Interviewer: The target is large ribosomal subunit protein uL22 from unclassified Caldilineaceae: MEVTAKMRFTGISARKARLVVNEVRGMHALEAVDMLRHMPQRAAGVLAGTITSALHNASENLGLDQDDMYIKAVYADQAPMRRWRRFAGRGRFKPWRRRSSHITVVLDEVDAADDWLEEGI

The starting antibody Fv, numbered sequentially along each chain, is: VH: QVQLQQSGPEVVKPGASVKMSCKASGYTFTRYFMHWVRQKPGQGLDWIGYILVGKGNTDYDEKFKGKATLTSDTSTSTAYMELSSLRSEDTAVYYCARLYYPDSRRPIFAYWGQGTLVTVSS VL: DIVMTQSPDSLAVSLGERVTMNCKSSQSLAKGFLGVLRLAWYQQKPGQSPKLLIYWGSVLASGVPDRFSGSGSGTDFTLTISSVQAEDVAVYYCQQTLSGATFGGGTKLEIK

Predicted starting complex, target first:
Amino acid sequence: MEVTAKMRFTGISARKARLVVNEVRGMHALEAVDMLRHMPQRAAGVLAGTITSALHNASENLGLDQDDMYIKAVYADQAPMRRWRRFAGRGRFKPWRRRSSHITVVLDEVDAADDWLEEGI
Amino acid sequence: QVQLQQSGPEVVKPGASVKMSCKASGYTFTRYFMHWVRQKPGQGLDWIGYILVGKGNTDYDEKFKGKATLTSDTSTSTAYMELSSLRSEDTAVYYCARLYYPDSRRPIFAYWGQGTLVTVSS
Amino acid sequence: DIVMTQSPDSLAVSLGERVTMNCKSSQSLAKGFLGVLRLAWYQQKPGQSPKLLIYWGSVLASGVPDRFSGSGSGTDFTLTISSVQAEDVAVYYCQQTLSGATFGGGTKLEIK
Repeated sequence: MEVTAKMRFTGISARKARLVVNEVRGMHALEAVDMLRHMPQRAAGVLAGTITSALHNASENLGLDQDDMYIKAVYADQAPMRRWRRFAGRGRFKPWRRRSSHITVVLDEVDAADDWLEEGI
Repeated sequence: QVQLQQSGPEVVKPGASVKMSCKASGYTFTRYFMHWVRQKPGQGLDWIGYILVGKGNTDYDEKFKGKATLTSDTSTSTAYMELSSLRSEDTAVYYCARLYYPDSRRPIFAYWGQGTLVTVSS
Repeated sequence: DIVMTQSPDSLAVSLGERVTMNCKSSQSLAKGFLGVLRLAWYQQKPGQSPKLLIYWGSVLASGVPDRFSGSGSGTDFTLTISSVQAEDVAVYYCQQTLSGATFGGGTKLEIK
């Protein structure tokens, strides 16, 4: 059973967020949270929070065991840019852009028969 | 809570085989790989290999291929290691160990059995 | 094949002293842009099984006193005990967790 959580307008560019989300794709969800919580990057903290929300939804709303959850999908989308006008004196307009992203996490249950194997061990 | 209980010490002659056990409790046995590690007297730790106990997939360090055979019995939550063609240099304590997390790609050994001493003497 | 080398082979210190021991890997254990160190430390007291002390280079395992710390980068890693206690008499092993599992030769800690 899939469980989804999304964090909108993270304040992190999609490019920077993608570097972090790509590191945890396919991981055991509790392992990913533990790892991200010990990393200094701001995107790691945001992603850890998003996965934690999905794990909470899995256990509280669906009665699933958090230990059985893995990160089936995780991605960052570019958020719509916010534009505003700033008065810069003498009536001139200066556009101000701040890039942001939305982070989506999809968890799924690990089948007991599914392999955690990685080629090369 | 997680416990790995290994079988007792073995004294065998050169050329013999031995099969030791590691009984797991306190967790879902088929969720984790079982790893095995050797420690010769007064020496360090050598990784032997692992088994995915639910499916039976195995992998071995090169120096243990043909020496060690890993099996399991999911009905008893027990992993086994058989060592064949034993020699005096195979005298060691053999540990079973479970990972902290299920992912075998980055093995972190959080739980260890008490060890099985195998003594090979003539 | 990743070779792990520990130094010194043994050391003896007085109670309360700060102890540092070293581990080197034959290749970098820092993979990815997160910089996660694929290194663990184990403590083995006389007559006992190994006990996980530190994982990911610096993260203390549950129940490990905070006098233990790990640090390092790339190929050079350090385990530090800020104030050695009598119960810290053990052999300490580093282990790479990047590709399979390879242990260092160990550092024996004794109390003078």

Designer: Every structure and outcome here is a computed prediction, with nothing measured in a lab.

Interviewer: The first round changes VH Arg106 to Ser in CDR-H3, where the arginine only grazes target Met27. Where does the variant land relative to the start?

Designer: Above it in the predictions, so it becomes the incumbent, the design we build on. The serine makes no lasting contact, but VH Tyr101 now rests against target Leu30. Removing a bulky, little-used side chain may let the loop settle.

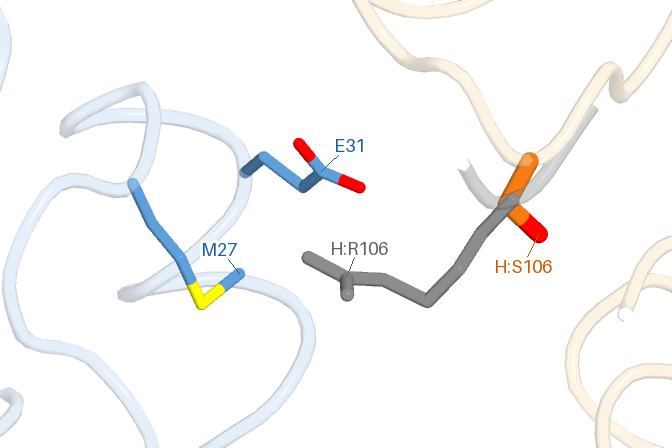
VH Arg106 to Ser, with the old side chain gray, the new one orange, and target Met27 and Glu31 blue. These views use one predicted model apiece and draw its polar contacts as dashes; the description keeps to bonds found in a majority of the models.

Interviewer: Next come VH Phe29 to Lys in CDR-H1, and VL Phe33 to Gly and Leu34 to Gly in CDR-L1. VH Phe29 has no stable partner, while the VL pair covers target Leu19, Val20, Glu23 and Met39. Gain, loss, or no real change in binding?

Designer: A predicted gain, and all three carry forward. The binder shifts, and VH Lys29 forms a salt bridge with target Asp68 and a hydrogen bond to the Asp67 backbone. The VL Gly34 backbone bonds to target Glu23 and Gln41. Charge pairing and a closer-fitting loop could both contribute, but this round cannot separate them.

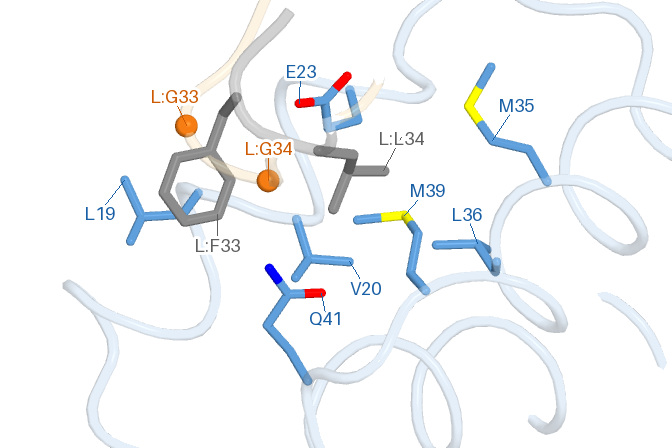
VL Phe33 to Gly and Leu34 to Gly, with target Leu19, Val20, Glu23, Met39 and Gln41.

Interviewer: Now take VH Lys29 to Leu, VH Arg105 to Lys and VL Gly32 to Ala. VH Lys29 holds those aspartates, VH Arg105 in CDR-H3 lies along the target's tail at Trp116 and Glu119 to Ile121, and VL Gly32 brushes target Glu23. What happens to the strength of the complex?

Designer: It is predicted to weaken. VH Leu29 finds no partner, VH Lys105 keeps target Trp116 and the Glu119 salt bridge, and VL Ala32 makes only glancing contact. Losing the charge at VH 29 is a plausible cause, though not isolated here.

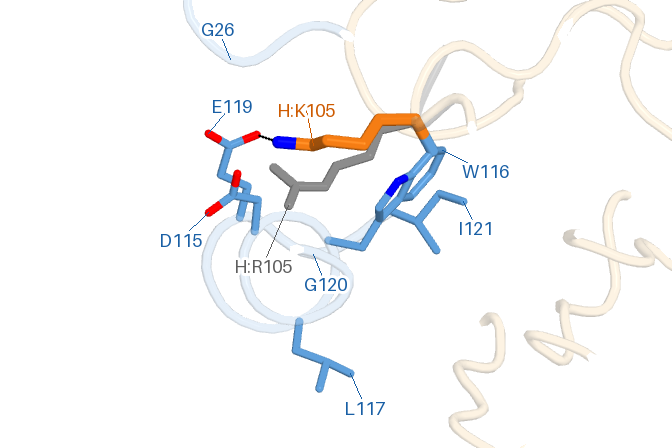
VH Arg105 to Lys, with target Trp116, Glu119, Gly120 and Ile121.

Interviewer: VL Gly34 bonds through its backbone to target Glu23 and Gln41. Does VL Gly34 to Tyr strengthen the binder's hold?

Designer: No, modelled binding gets weaker. The tyrosine leans on target Leu19 and keeps the Gln41 bond, but VL positions 34 and 35 both lose their backbone bonds to target Glu23. Glycine probably permits a loop shape that tyrosine disfavors.

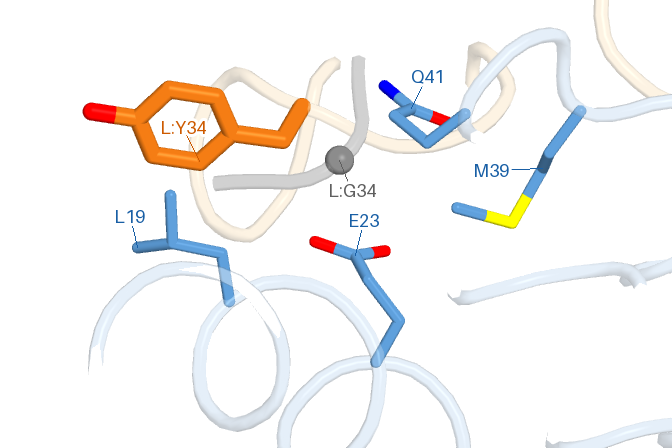
VL Gly34 to Tyr, with target Leu19, Glu23, Met39 and Gln41.

Interviewer: In the same loop, VL Arg38 makes a salt bridge with target Glu23 and bonds to its backbone. Does VL Arg38 to Asn damage binding?

Designer: It does; predicted binding suffers. The asparagine has no consistent contact, and new backbone bonds from VL Gly32 and Gly33 do not compensate. A short, neutral side chain seems unable to replace arginine's reach and charge.

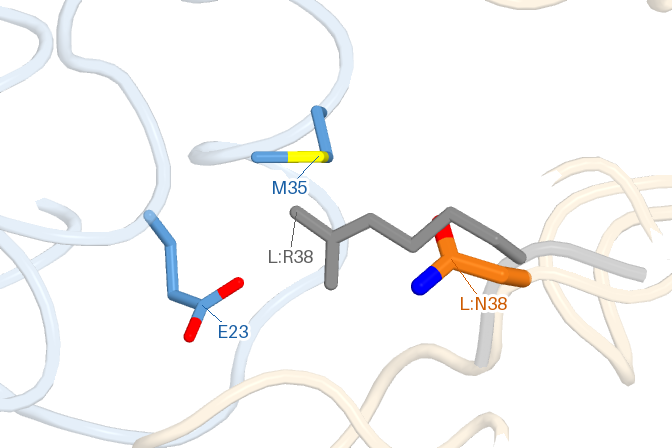
VL Arg38 to Asn, with target Glu23 and Met35.

Interviewer: Consider VL Trp56 to Val in CDR-L2, where the ring lies against target Glu31, Asp34 and Met35. Better binder, worse, or equivalent?

Designer: A worse binder, by prediction. Valine reaches only target Met35, and hydrogen bonds gained elsewhere do not make up for it. This stretch of helix likely needs a broad side chain to cover it.

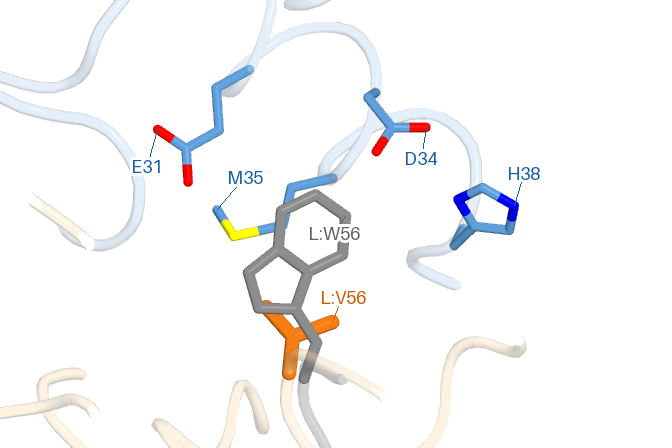
VL Trp56 to Val, with target Glu31, Asp34, Met35 and His38.

Interviewer: This round combines VH His35 to Tyr, VL Gly34 to Tyr and VL Gly100 to Glu. VH His35 in CDR-H1 sits against target Ile121, VL Gly100 in CDR-L3 skims it, and VL Gly34 bonds to target Glu23 and Gln41. Where does this land against the incumbent?

Designer: Below it, as computed. Neither VH Tyr35 nor VL Glu100 holds a contact, and VL Tyr34 again loses the bond to target Glu23. That mutation hurts alone, so the other two cannot be judged.

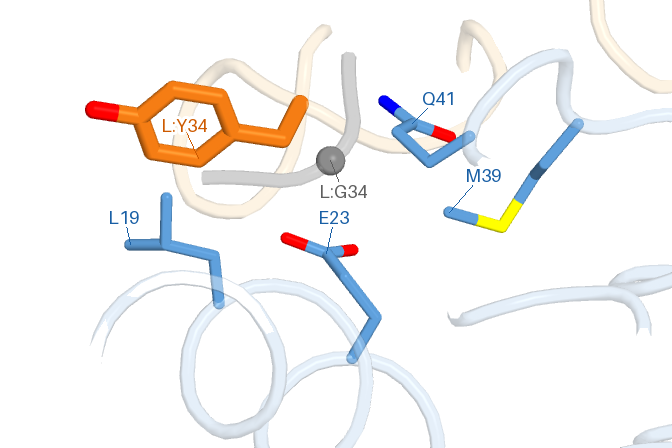
VL Gly34 to Tyr in the combined variant, with target Leu19, Glu23, Met39 and Gln41.

Interviewer: Say we combine VH Arg31 to Leu, VH Arg105 to Ile and VL Gly34 to Tyr. VH Arg31 in CDR-H1 pairs with target Asp68 and Asp111, VH Arg105 grips the tail, and VL Gly34 makes its backbone bonds. Gain, loss, or no real change?

Designer: A predicted loss. VH Leu31 touches target Val110 and Asp111, VH Ile105 touches target Trp116, and VL Tyr34 meets target Leu19 and Gln41. Both arginines' salt bridges vanish. Hydrophobic groups probably suit this acidic surface poorly, although the tyrosine alone could explain the drop.

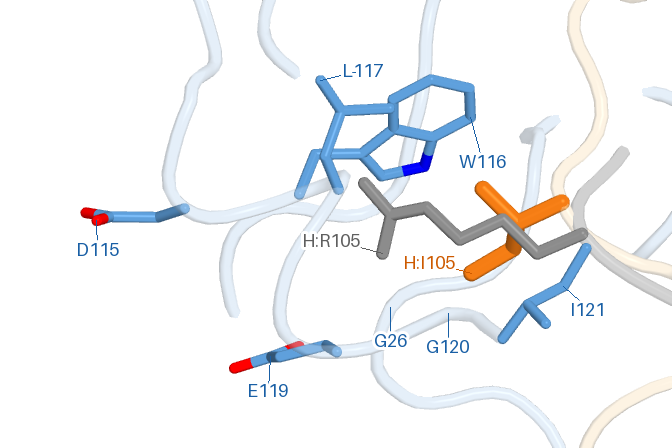
VH Arg105 to Ile, with target Trp116, Glu119, Gly120 and Ile121.

Interviewer: What does VH His35 to Val, replacing the ring against target Ile121, do to the complex's strength?

Designer: Nothing notable in the prediction, so the incumbent stays. Valine scarcely reaches target Ile121, but VH Leu99 picks up that contact, which may make the histidine dispensable.

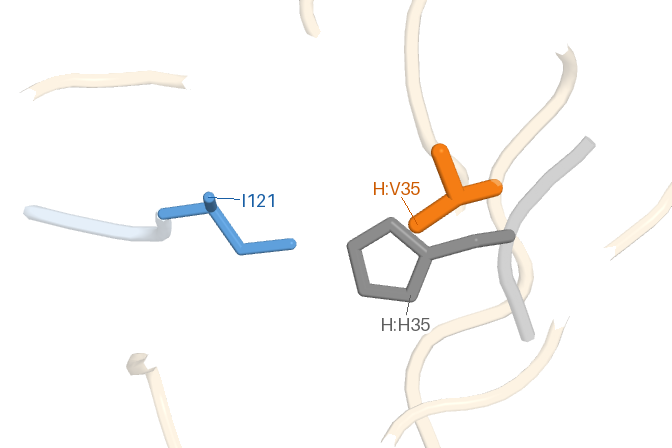
VH His35 to Val, with target Ile121.

Interviewer: VH Arg105 has a salt bridge to target Glu119, a bond to the Trp116 backbone and packing along the tail. Does VH Arg105 to Asn tighten the hold?

Designer: No, expected binding stays roughly where it was, and arginine is retained. Asparagine keeps only the packing against target Trp116, while VL Gly33 gains a backbone bond to target Leu19. The arginine's many contacts apparently matter less than they seem to.

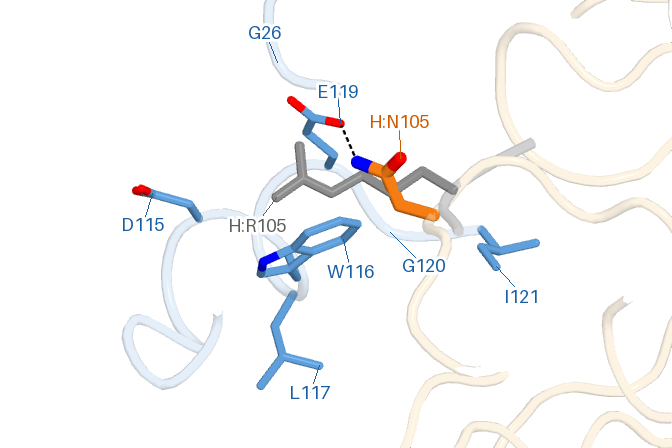
VH Arg105 to Asn, with target Trp116, Glu119, Gly120 and Ile121.

Interviewer: VH Asp103 in CDR-H3 sits close to target Asp68. Does VH Asp103 to Ser damage binding?

Designer: It doesn't; predicted binding improves, giving a new incumbent. Serine hydrogen-bonds to target Asp67 and Asp68, and VH Lys29 adds salt bridges to target Asp65 and Asp67. The likely reason is that a small hydrogen-bond donor replaces a negative charge that this acidic loop repels.

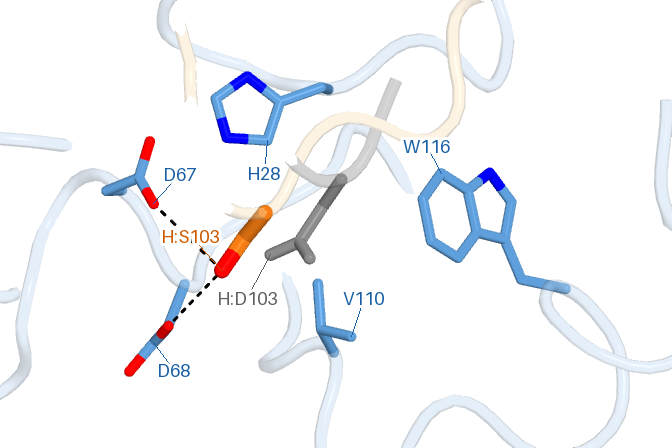
VH Asp103 to Ser, with target His28, Asp67 and Asp68.

Interviewer: Next are VL Gly32 to Tyr, VL Arg38 to Asn and, in the framework, VL Tyr55 to Leu. The glycine skims target Leu19, Asn22 and Glu23, the arginine pairs with Glu23, and the old tyrosine grazes target Asp34 and His38. Better, worse, or equivalent?

Designer: Equivalent, as modelled, and none is kept. VL Tyr32 lies against target Asn22 and Glu23, while VL Asn38 and Leu55 have no steady partners. Since VL Arg38 to Asn hurts alone in an earlier design, the new packing or the changed incumbent may offset it.

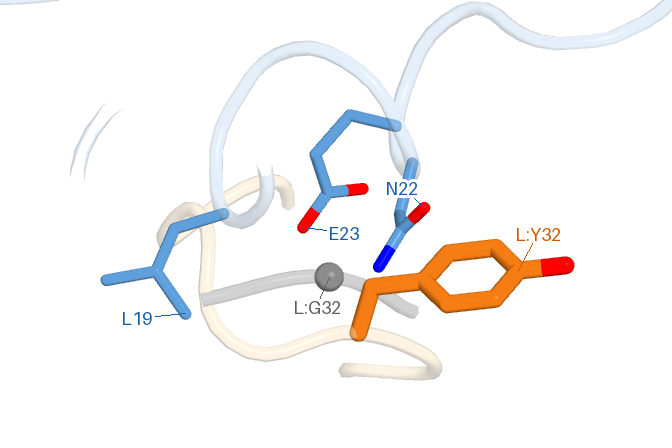
VL Gly32 to Tyr, with target Leu19, Asn22 and Glu23.

Interviewer: Now VH Ser106 to Ile, VL Lys31 to Gly and VL Gly35 to Ala. In the incumbent, these positions hydrogen-bond to target Glu31, the Arg25 backbone and Glu23, respectively. Where does the variant land?

Designer: Far below the incumbent in the predictions. All those bonds disappear. VH Ile106 rests on target Met27 and Glu31, VL Gly31 brushes target Glu23, and VL Ala35 meets target Met39 and Pro40. VH Ser103 also loses its bonds to target Asp67. The polar network seems widely disturbed, with no single mutation clearly responsible.

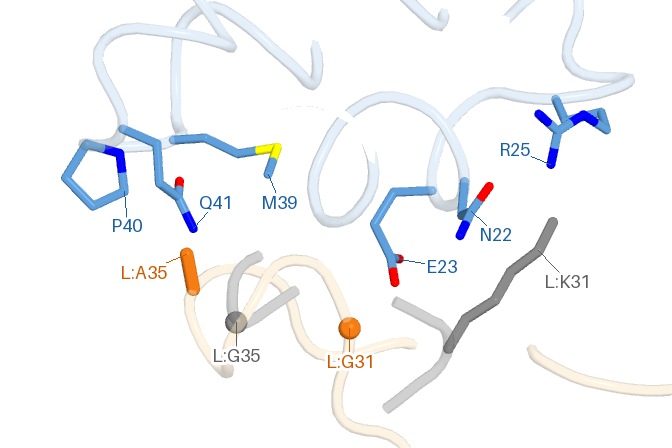
VL Lys31 to Gly and Gly35 to Ala, with target Glu23, Arg25, Met39 and Pro40.

Interviewer: Say we make VH Lys29 to Phe, restoring the starting residue where lysine pairs with target Asp65, Asp67 and Asp68. Gain, loss, or no real change?

Designer: A loss in computed binding. Phenylalanine makes no lasting contact, and VH Arg31 switches from target Asp111 to Asp65. This isolates the lysine's contribution, which probably comes from its positive charge.

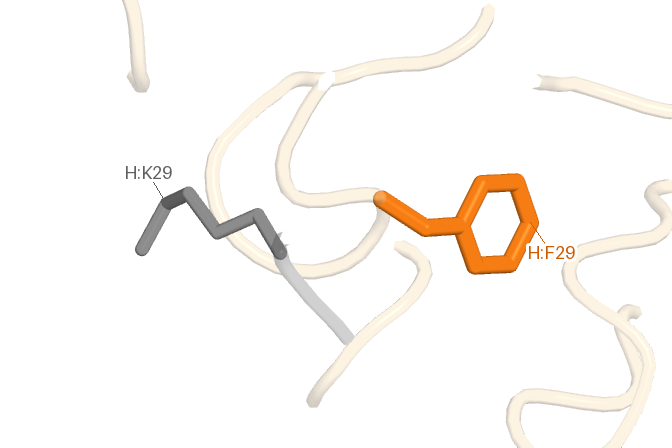
VH Lys29 to Phe, with the old binder laid onto the new pose and no target residue close enough to draw.

Interviewer: Take VH Arg105 to Lys, VH Ser106 to Thr and VL Gly35 to Ser. The old residues engage the target's tail, Glu31 and Glu23, respectively. What does this do to the complex?

Designer: Nothing notable is predicted, so the incumbent stands. VH Lys105 keeps the salt bridge to target Glu119, VH Thr106 the bond to target Glu31, and VL Ser35 the backbone bond to target Glu23. Similar chemistry appears to suffice, even though VL Gly34 loses its bonds.

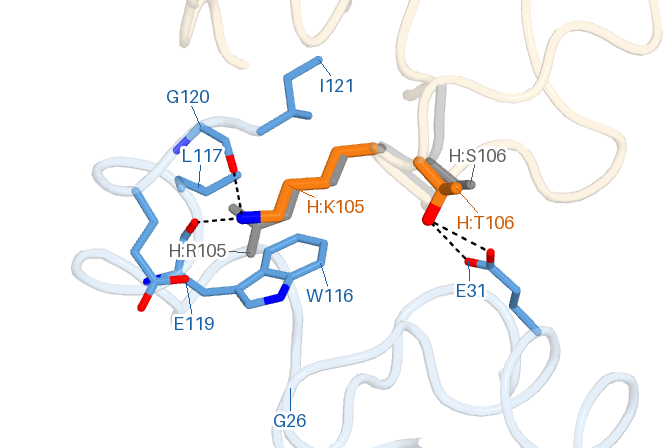
VH Arg105 to Lys and Ser106 to Thr, with target Glu31, Trp116 and Glu119.

Interviewer: VL Gly35 contacts target Glu23 through its backbone. Does VL Gly35 to Tyr strengthen the hold?

Designer: No, predicted binding weakens. Tyrosine keeps that bond and spreads over target Leu19, Val20, Glu23, Met39 and Gln41. However, VL Lys31 loses its bond to target Arg25, and VL Gly34 its bond to target Gln41. The bulk may push its neighbors out of place.

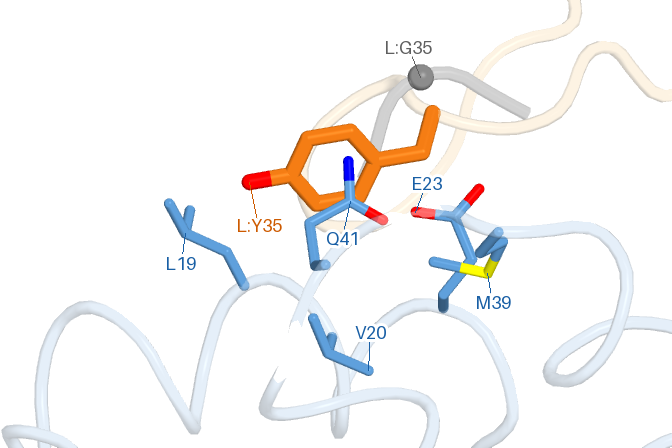
VL Gly35 to Tyr, with target Leu19, Val20, Glu23, Met39 and Gln41.

Interviewer: Which design is best overall?

Designer: The one carrying VH Phe29 to Lys, Asp103 to Ser and Arg106 to Ser, with VL Phe33 to Gly and Leu34 to Gly. It is predicted to be far better than the start, with a confidently modelled interface: VH: QVQLQQSGPEVVKPGASVKMSCKASGYTKTRYFMHWVRQKPGQGLDWIGYILVGKGNTDYDEKFKGKATLTSDTSTSTAYMELSSLRSEDTAVYYCARLYYPSSRSPIFAYWGQGTLVTVSS VL: DIVMTQSPDSLAVSLGERVTMNCKSSQSLAKGGGGVLRLAWYQQKPGQSPKLLIYWGSVLASGVPDRFSGSGSGTDFTLTISSVQAEDVAVYYCQQTLSGATFGGGTKLEIK

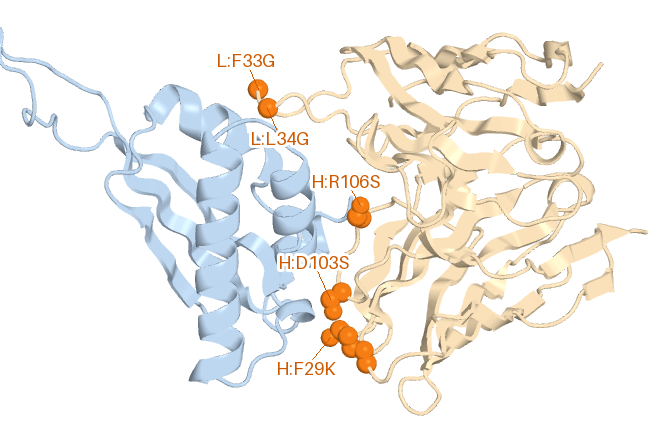
The final complex, with the target pale blue, the binder pale orange and side chains that differ from the start as orange spheres.

Interviewer: What does this target want from a binder?

Designer: The predictions favor positive charge and hydrogen-bond donors facing target Asp65, Asp67 and Asp68, namely lysine at VH 29 and serine at VH 103. Over target Glu31, Asp34 and Met35, they favor a broad tryptophan at VL 56, with a small polar residue nearby at VH 106. Around target Glu23, they prefer a glycine-rich stretch at VL 33 to 35 that bonds through its backbone, supported by VL Arg38, though one combination does without that arginine. VH 35 and VH 105, by the target's tail, are more forgiving.

They argue against a negative charge at VH 103, hydrophobic residues at VH 29, shrinking VL 56, and tyrosine at VL 34 or 35, where extra packing comes at the expense of the loop's hydrogen bonds.